Shaping a minibinder against a rubrerythrin domain

A lone tryptophan sits on a helical face of the target, with leucines to one side and charged residues to the other. The target is a rubrerythrin diiron-binding domain-containing protein from Planctomycetota, and the design facing it is a helical minibinder of 65 residues. All structures and binding changes described here are computational predictions, not laboratory observations.

The target sequence is: MKISYTSEPSSMMEILMEAIKREQESYDYYYRAALQAAKPATRKLLLNLADWEKGHIEELTNHVMELKAQMEIDRAMTGGL

The starting binder is: SMSLSEIARAIASTVKDDPNGKATIREILDSPGKREILMRMLRANAADQDLSDDEAVELIRRLLQ

Predicted complex (target, then binder):
């Protein structure tokens, strides 16, 4: 999945939110698969994948918060238009 | 420090004797979205990109047959 920075802010927000949703689904998948792994090494691999996804979710969430803050600044500068 | 091919072989070796682990890896590779996420992780940990993403995927598939 690619994130576009050439779109309107609302379009970028939708792209980021969809990316977060997909990453959350991937996190849940790895975590649940780890719970069912028969071998410790398999479980550790899958938990490492889940932890990595959690880090990426946090990064995307920070981008959403930055975009929201910029939109609030823009609204304040134009009197809420 | 491991090359991408060595990482791919290590993943296959890790899950080879775990049917649920094998099924999980196969499902990841069969899903374009999950596959892309996995390959991003593997590239981030590889000291040498001696395979393309597609070559690494095929290597894992073959080793899990």
């Amino acid at each position: 999945m690619k994130i576009s920075y050439t779109s309107e802010p609302s379009s970028m927000m939708e792209i980021l939110m969809e990316a977060i949703k997909r990453e959350q689904e991937s996190y849940d998948y790895y975590y649940r698969a780890a719970l069912q792994a028969a071998k410790p090494a398999t479980r550790k691999l899958l938990l490492n994948l889940a932890d990595w996804e959690k880090g990426h979710i946090e990064e995307l969430t920070n981008h959403v918060m930055e975009l929201k803050a910029q939109m609030e600044i823009d609204r304040a500068m134009t009197g809420g238009l | 420090s491991m090359s991408l091919s060595e990482i791919a072989r290590a993943i296959a070796s890790t899950v080879k004797d775990d049917p649920n682990g094998k099924a999980t890896i196969r499902e990841i590779l069969d899903s374009p979205g999950k596959r892309e996420i996995l390959m991003r992780m593997l590239r981030a940990n590889a000291a040498d990109q001696d395979l393309s993403d597609d070559e690494a995927v095929e290597l894992i598939r073959r080793l899990l047959q």

That tryptophan is the target's W52. In the starting model, R40 and M41 on the binder's third helix rest against it. The binder's second helix lies across target residues Y29 and Y30, its first helix meets the target's L45, and the loop between those two helices reaches the target's loop at A38 and K39. Every edit is made to the binder, and each trial is compared with its parent, the best design up to that point.

What happens when T24E in the second helix is combined with M41I in the third? The pair is predicted to be strongly deleterious. In the parent, T24 nestles against the target's Y29, A33 and L46, while M41 lies on its L49 and W52. The variant cannot be placed reliably on the target. A charge in largely nonpolar surroundings could be responsible, as could the shorter, branched isoleucine, and neither edit is kept.

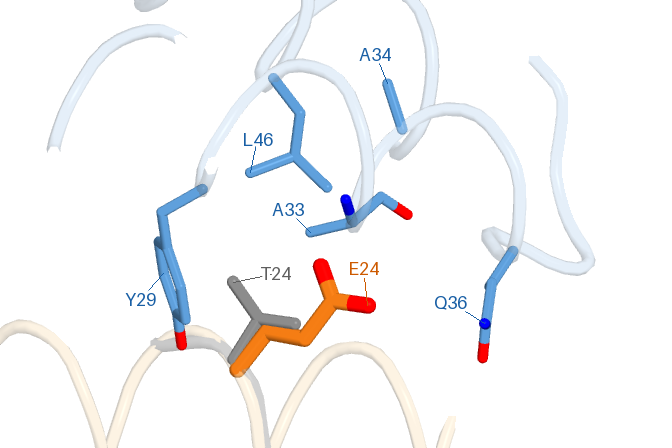
T24E is overlaid on the parent's pose, with the old side chain in gray, the new one in orange and target residues, including Y29, A33 and L46, in blue. Each close-up shows one of several predicted models, with close polar atoms joined by dashes; a bond that most other predictions lack is treated as absent in the text.

How do L38F and N45H, both in the third helix, fare together? They are predicted to be beneficial, and this design becomes the parent. F38 keeps leucine's contact with the target's L49 while offering a broader nonpolar surface. N45 has no steady partner, whereas H45 rests on the target's W52 and hydrogen bonds to it. Nearby, binder M41 gains contact with target residues Y30 and E53, though binder R40 leaves W52. Either edit, or both, may supply the gain.

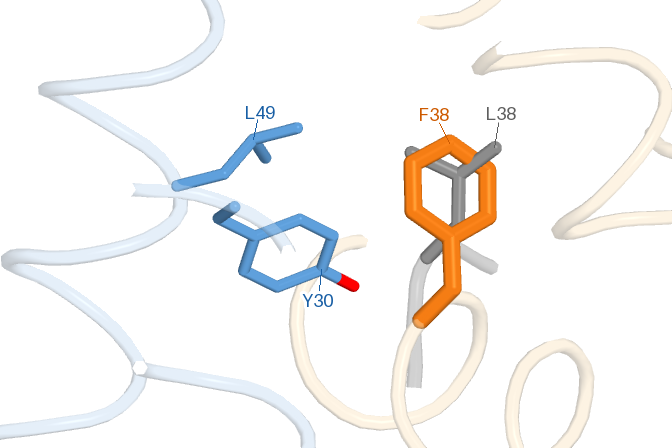
L38F is shown beside the target's Y30 and L49.

What about I37A with H45L, along the same helix? This combination is predicted to be harmful, so the parent stays. I37 lies against the target's R22, E23 and S26, and alanine holds none of them steadily. L45 likewise loses histidine's hold on the target's W52, although binder A44 now touches that ring. Both losses are plausible causes.

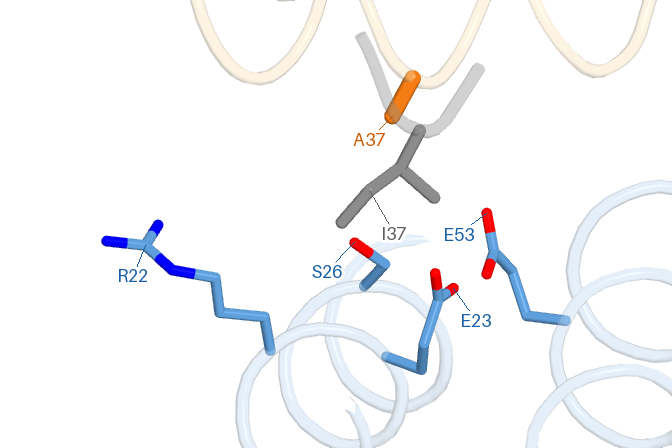
I37A appears with target residues R22, E23, S26 and E53.

How does the third helix respond to K34I? The edit is predicted to be very harmful and is dropped. K34 lies against the target's Y29, and with isoleucine there is no dependable bound arrangement. Lysine's flexible carbon chain can drape over an aromatic ring while leaving its charge in water, something a stubby, branched side chain may imitate poorly.

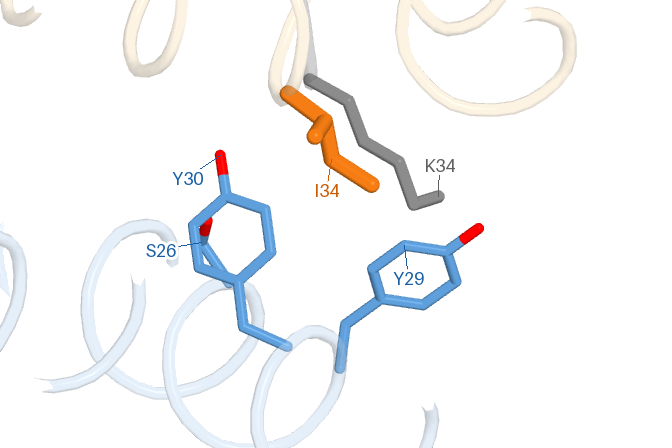
K34I is overlaid on the parent's pose near the target's S26, Y29 and Y30.

What does D18L do in the loop after the first helix? It is predicted to be strongly deleterious. The parent's D18 hydrogen bonds to the target's T42 and to the backbone of its A38 and K39. Leucine is similar in size but has no side-chain atoms for such bonds, which may be why the variant finds no clear position. Aspartate stays.

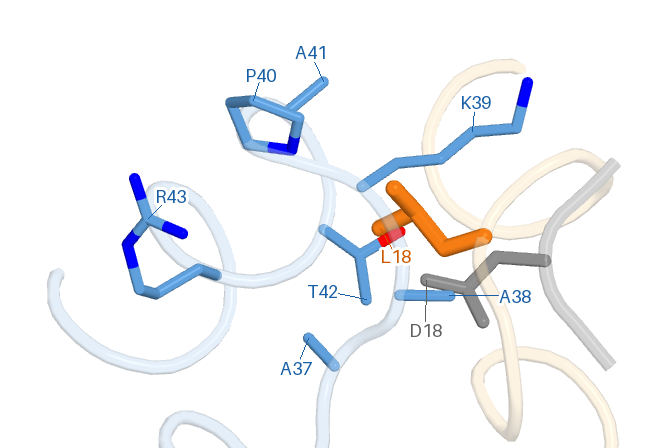
D18L is set on the parent's pose among target residues including A38, K39 and T42.

And if the third helix takes M41V and H45I together? A very harmful effect is predicted, and the parent is unchanged. M41 spans the target's Y30, L49, W52 and E53, and H45 adds a hydrogen bond to W52. The variant's contacts are too uncertain to read, but valine has less reach and isoleucine's side chain cannot hydrogen bond, so either could matter.

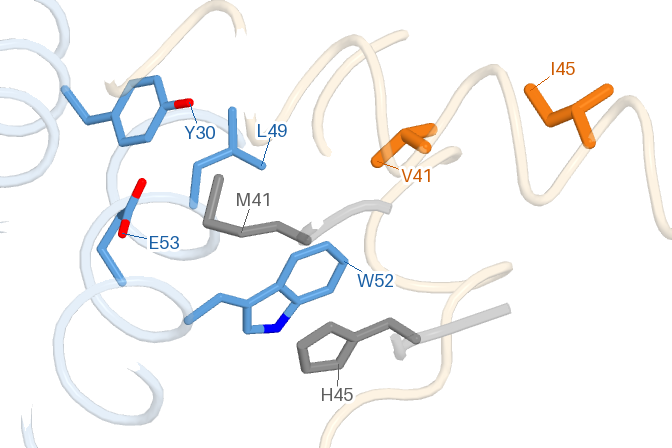
M41V and H45I are overlaid on the parent's pose by the target's Y30, L49, W52 and E53.

What comes of I11W in the first helix? It is predicted to be deleterious and is not kept. Isoleucine touches the target's L45, while tryptophan extends to its L46 and L49 as well. Elsewhere, binder H45 loses its hydrogen bond to the target's W52. The bulky ring may shift the binder's seating, but the contacts do not clearly explain the result. Touching more residues need not mean fitting better.

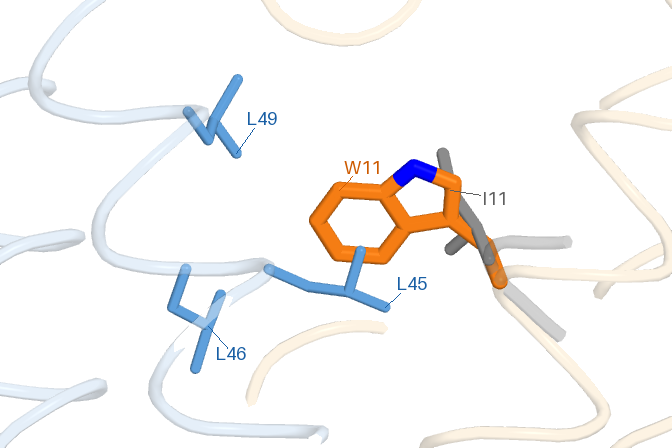
I11W is shown with the target's L45, L46 and L49.

How does the loop edit D18Q work alongside F38I in the third helix? The two are predicted to be strongly deleterious and are set aside. No trustworthy complex emerges. Glutamine can hydrogen bond, but it is longer than aspartate and uncharged, so it may fit poorly against the target's A38, K39 and T42. Isoleucine meanwhile removes the ring lying on the target's L49, and the two effects cannot be separated.

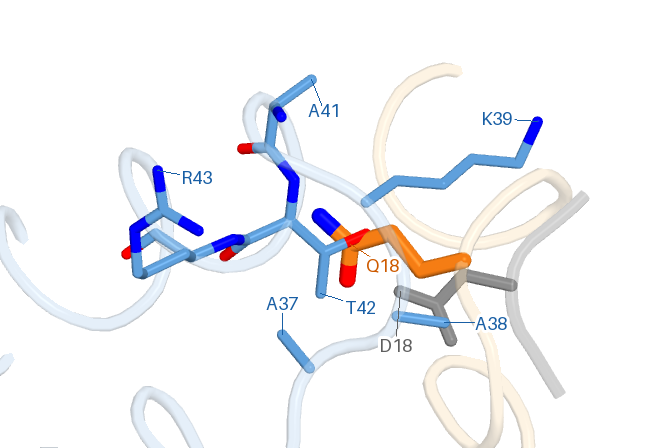
D18Q is placed on the parent's pose near target residues including A38, K39 and T42.

What does I37A do on its own? It is predicted to be harmful, and isoleucine stays. Contacts from the third helix to the target's R22, E23 and S26 give way to a faint brush with its E53. The alanine thus carries a cost even without H45L. This polar patch seems to favor some nonpolar bulk, perhaps because arginine and glutamate have carbon stems to lean on.

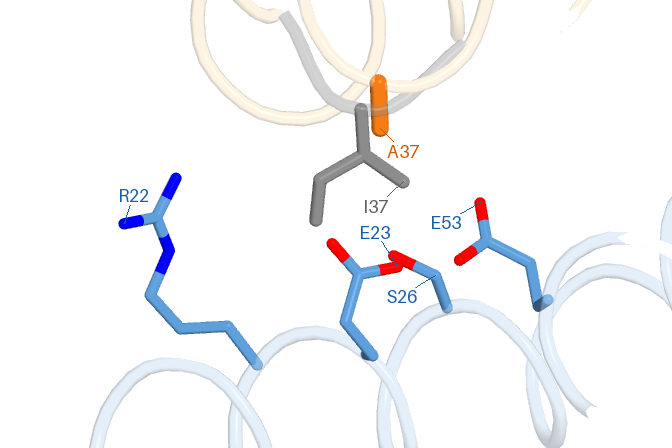
The single edit I37A is drawn with the target's R22, E23, S26 and E53.

What follows from T14W in the first helix plus D17L in the loop? The outcome is predicted to be very harmful, and neither is carried forward. T14 fits against the target's A41 and L45, whereas D17 only grazes its K39. The variant has no reliable placement. Crowding by tryptophan is a reasonable guess, though losing aspartate could also change the loop's shape.

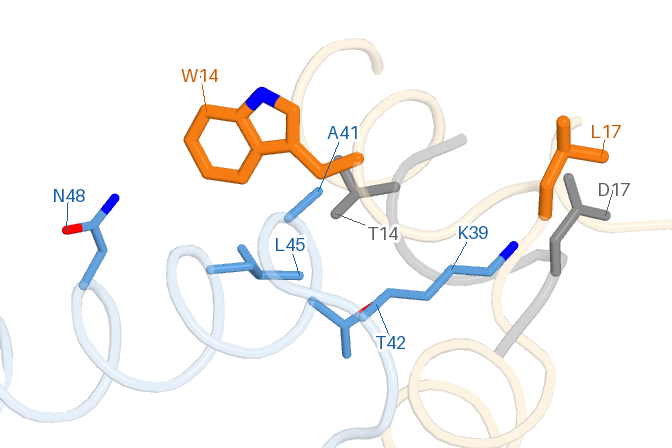
T14W and D17L appear with target residues including K39, A41 and L45.

What is the effect of reversing a loop charge with D18R? It is predicted to be strongly deleterious, leaving the parent in place. Aspartate's hydrogen bonds around the target's A38, K39 and T42 have no clear counterpart, since the variant's position is unresolved. Arginine would put a long, positive side chain near K39. Taken with D18L, this suggests a preference for a short hydrogen bond acceptor.

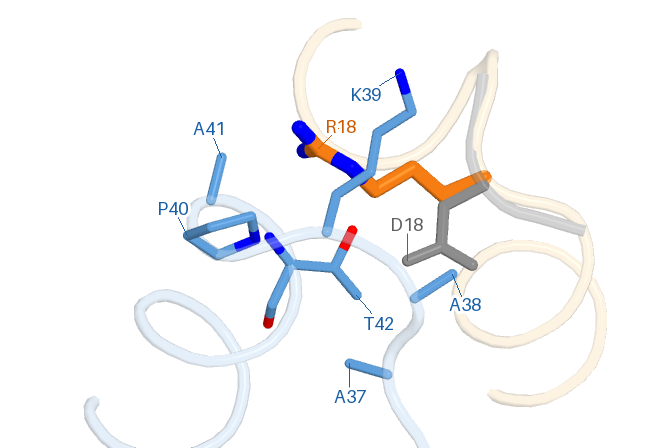
D18R is overlaid on the parent's pose beside the target's A37 through T42.

How about D18K in the loop with F38Y in the third helix? This pair is predicted to be very harmful and is discarded, with no convincing complex to inspect. Lysine cannot accept hydrogen bonds from the target's loop as aspartate does, and tyrosine adds a hydroxyl to the ring by the target's L49. The other edits at 18 make lysine a suspect, but tyrosine's own effect is unknown.

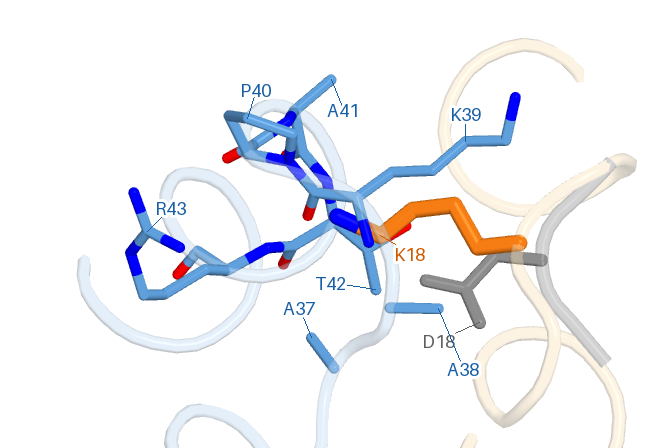
D18K is set on the parent's pose beside the target's A37 through R43.

What happens with N20E in the second helix and I37L in the third? Together they are predicted to be helpful, giving a new parent. N20's hydrogen bond to the backbone of the target's Q36 becomes a glancing touch, and L37 keeps only the target's R22 among isoleucine's partners. Binder D18 also loses its bonds to the target's backbone, though its bond to T42 remains. These contacts do not explain the gain, and neither edit can be credited alone.

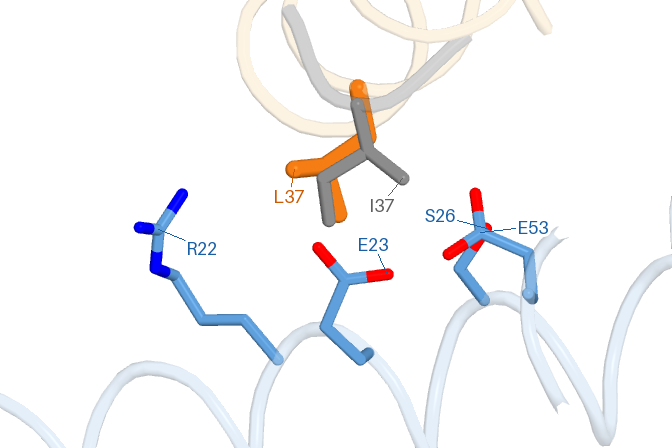
I37L is shown with the target's R22, E23, S26 and E53.

Where does F38V leave the design? This third-helix edit is predicted to be strongly deleterious, so phenylalanine stays. F38 rests on the target's L49, while the valine variant has no well-defined place on the target. Both leucine and phenylalanine reach L49, which suggests that valine is too short, or that its branching near the backbone suits the helix poorly.

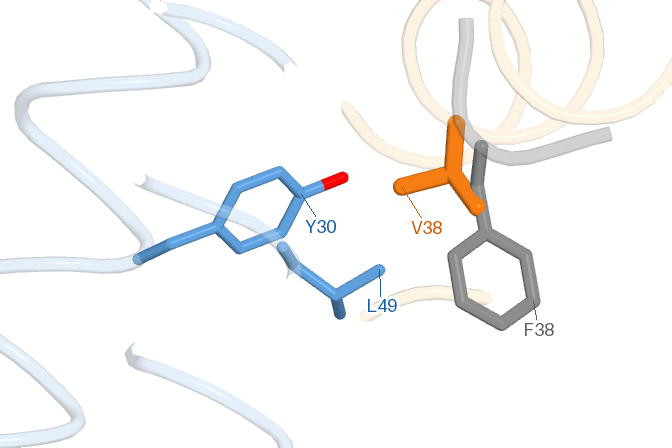
F38V is drawn next to the target's Y30 and L49.

What of I28M in the second helix? The swap is predicted to be very harmful and is rejected. I28 sits against the target's Y29 and Y30, and with methionine the binding geometry becomes uncertain. Both side chains are nonpolar, so the tyrosines may be selecting for isoleucine's compact shape.

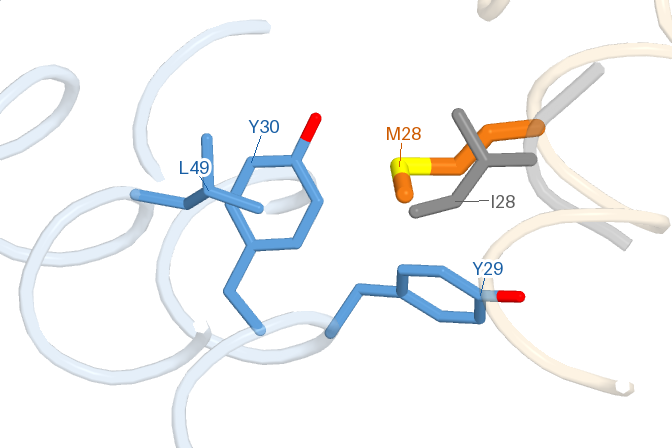
I28M appears with the target's Y29, Y30 and L49.

How do E20P in the second helix and K34M in the third combine? They are predicted to be deleterious, and the parent stands. Proline, like glutamate, only skims the target around Q36, and methionine preserves lysine's contact with the target's Y29. Binder D18 regains its bonds to the target's backbone, while binder T24 loses the target's L46. That loss, proline's rigidity or the missing lysine charge might contribute, but the cause remains unclear.

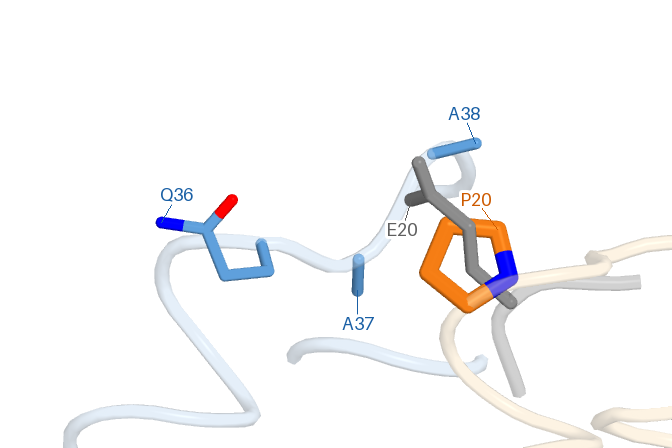
E20P is shown near the target's Q36, A37 and A38.

What does L42N change in the third helix? It is predicted to be strongly deleterious, and leucine is retained. L42 hardly reaches the target's W52, yet the variant cannot be positioned with confidence, so direct contacts explain little. Leucine may support the binder's own fold, a job for which polar asparagine, a poor helix former, is less suited.

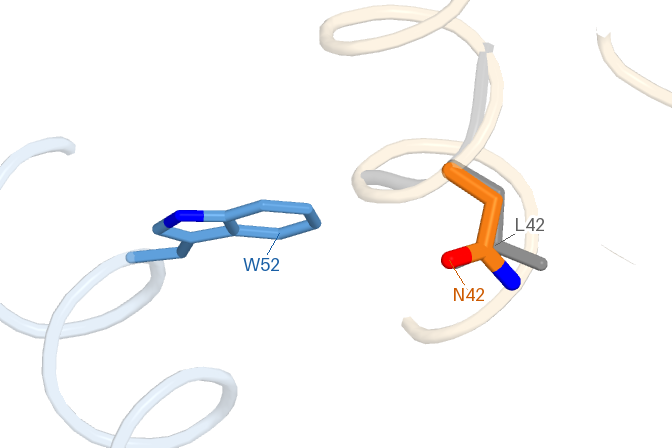
L42N is overlaid on the parent's pose beside the target's W52.

What happens one position earlier, with M41R? The edit is predicted to be beneficial and is carried forward. Methionine touches the target's Y30, L49, W52 and E53. Arginine gives up the first two, keeps W52 and E53, forms a salt bridge with the target's E23 and hydrogen bonds to its H56. Binder L42 also settles against W52. Arginine probably suits this boundary because its long stem can lie along the ring while its charged tip reaches polar partners.

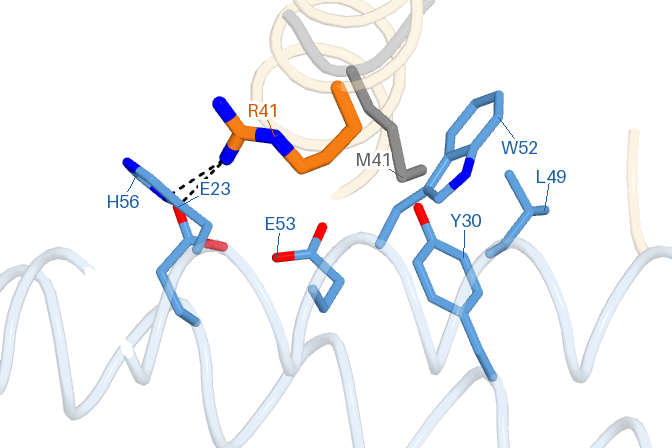
M41R is drawn with target residues including E23, W52, E53 and H56.

This last design is the best overall. It carries N20E, I37L, L38F, M41R and N45H, which together are predicted to be strongly beneficial relative to the start.

Its sequence is: SMSLSEIARAIASTVKDDPEGKATIREILDSPGKRELFMRRLRAHAADQDLSDDEAVELIRRLLQ

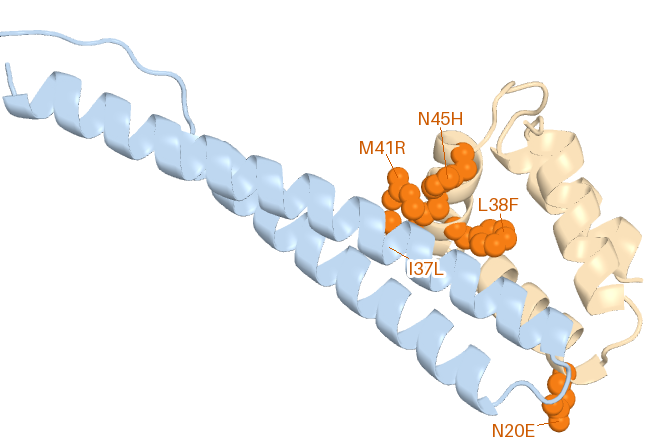
The final complex has the target in pale blue and the binder in pale orange, with side chains that differ from the start as orange spheres.

Around the target's W52, the predictions favor a binder that combines nonpolar contact with polar reach. Arginine at binder position 41, bridging to the target's E23 and H56, is the only gain traced to a single edit. Beside it, the favored design has leucine at 42 and histidine at 45 against the tryptophan. Position 38 appears to need a sizeable nonpolar side chain for the target's L49, and position 37 does better with leucine or isoleucine than with alanine near the target's R22, which also forms a salt bridge with binder E36.

At the target's Y29 and Y30, the predictions favor keeping the binder's I28 and K34, with E27 hydrogen bonding to Y29. At the far end, they favor a short acidic residue at binder position 18, next to the target's K39 and T42, and the modestly sized I11 and T14 against its L45.

The changes they disfavor are shrinking positions 37 or 38, placing tryptophan at 11, replacing D18 with a nonpolar or positive residue, and putting asparagine at 42. Even mild-looking swaps deserve caution beside the target's tyrosines, where methionine at 28 and isoleucine at 34 are each predicted to be very harmful.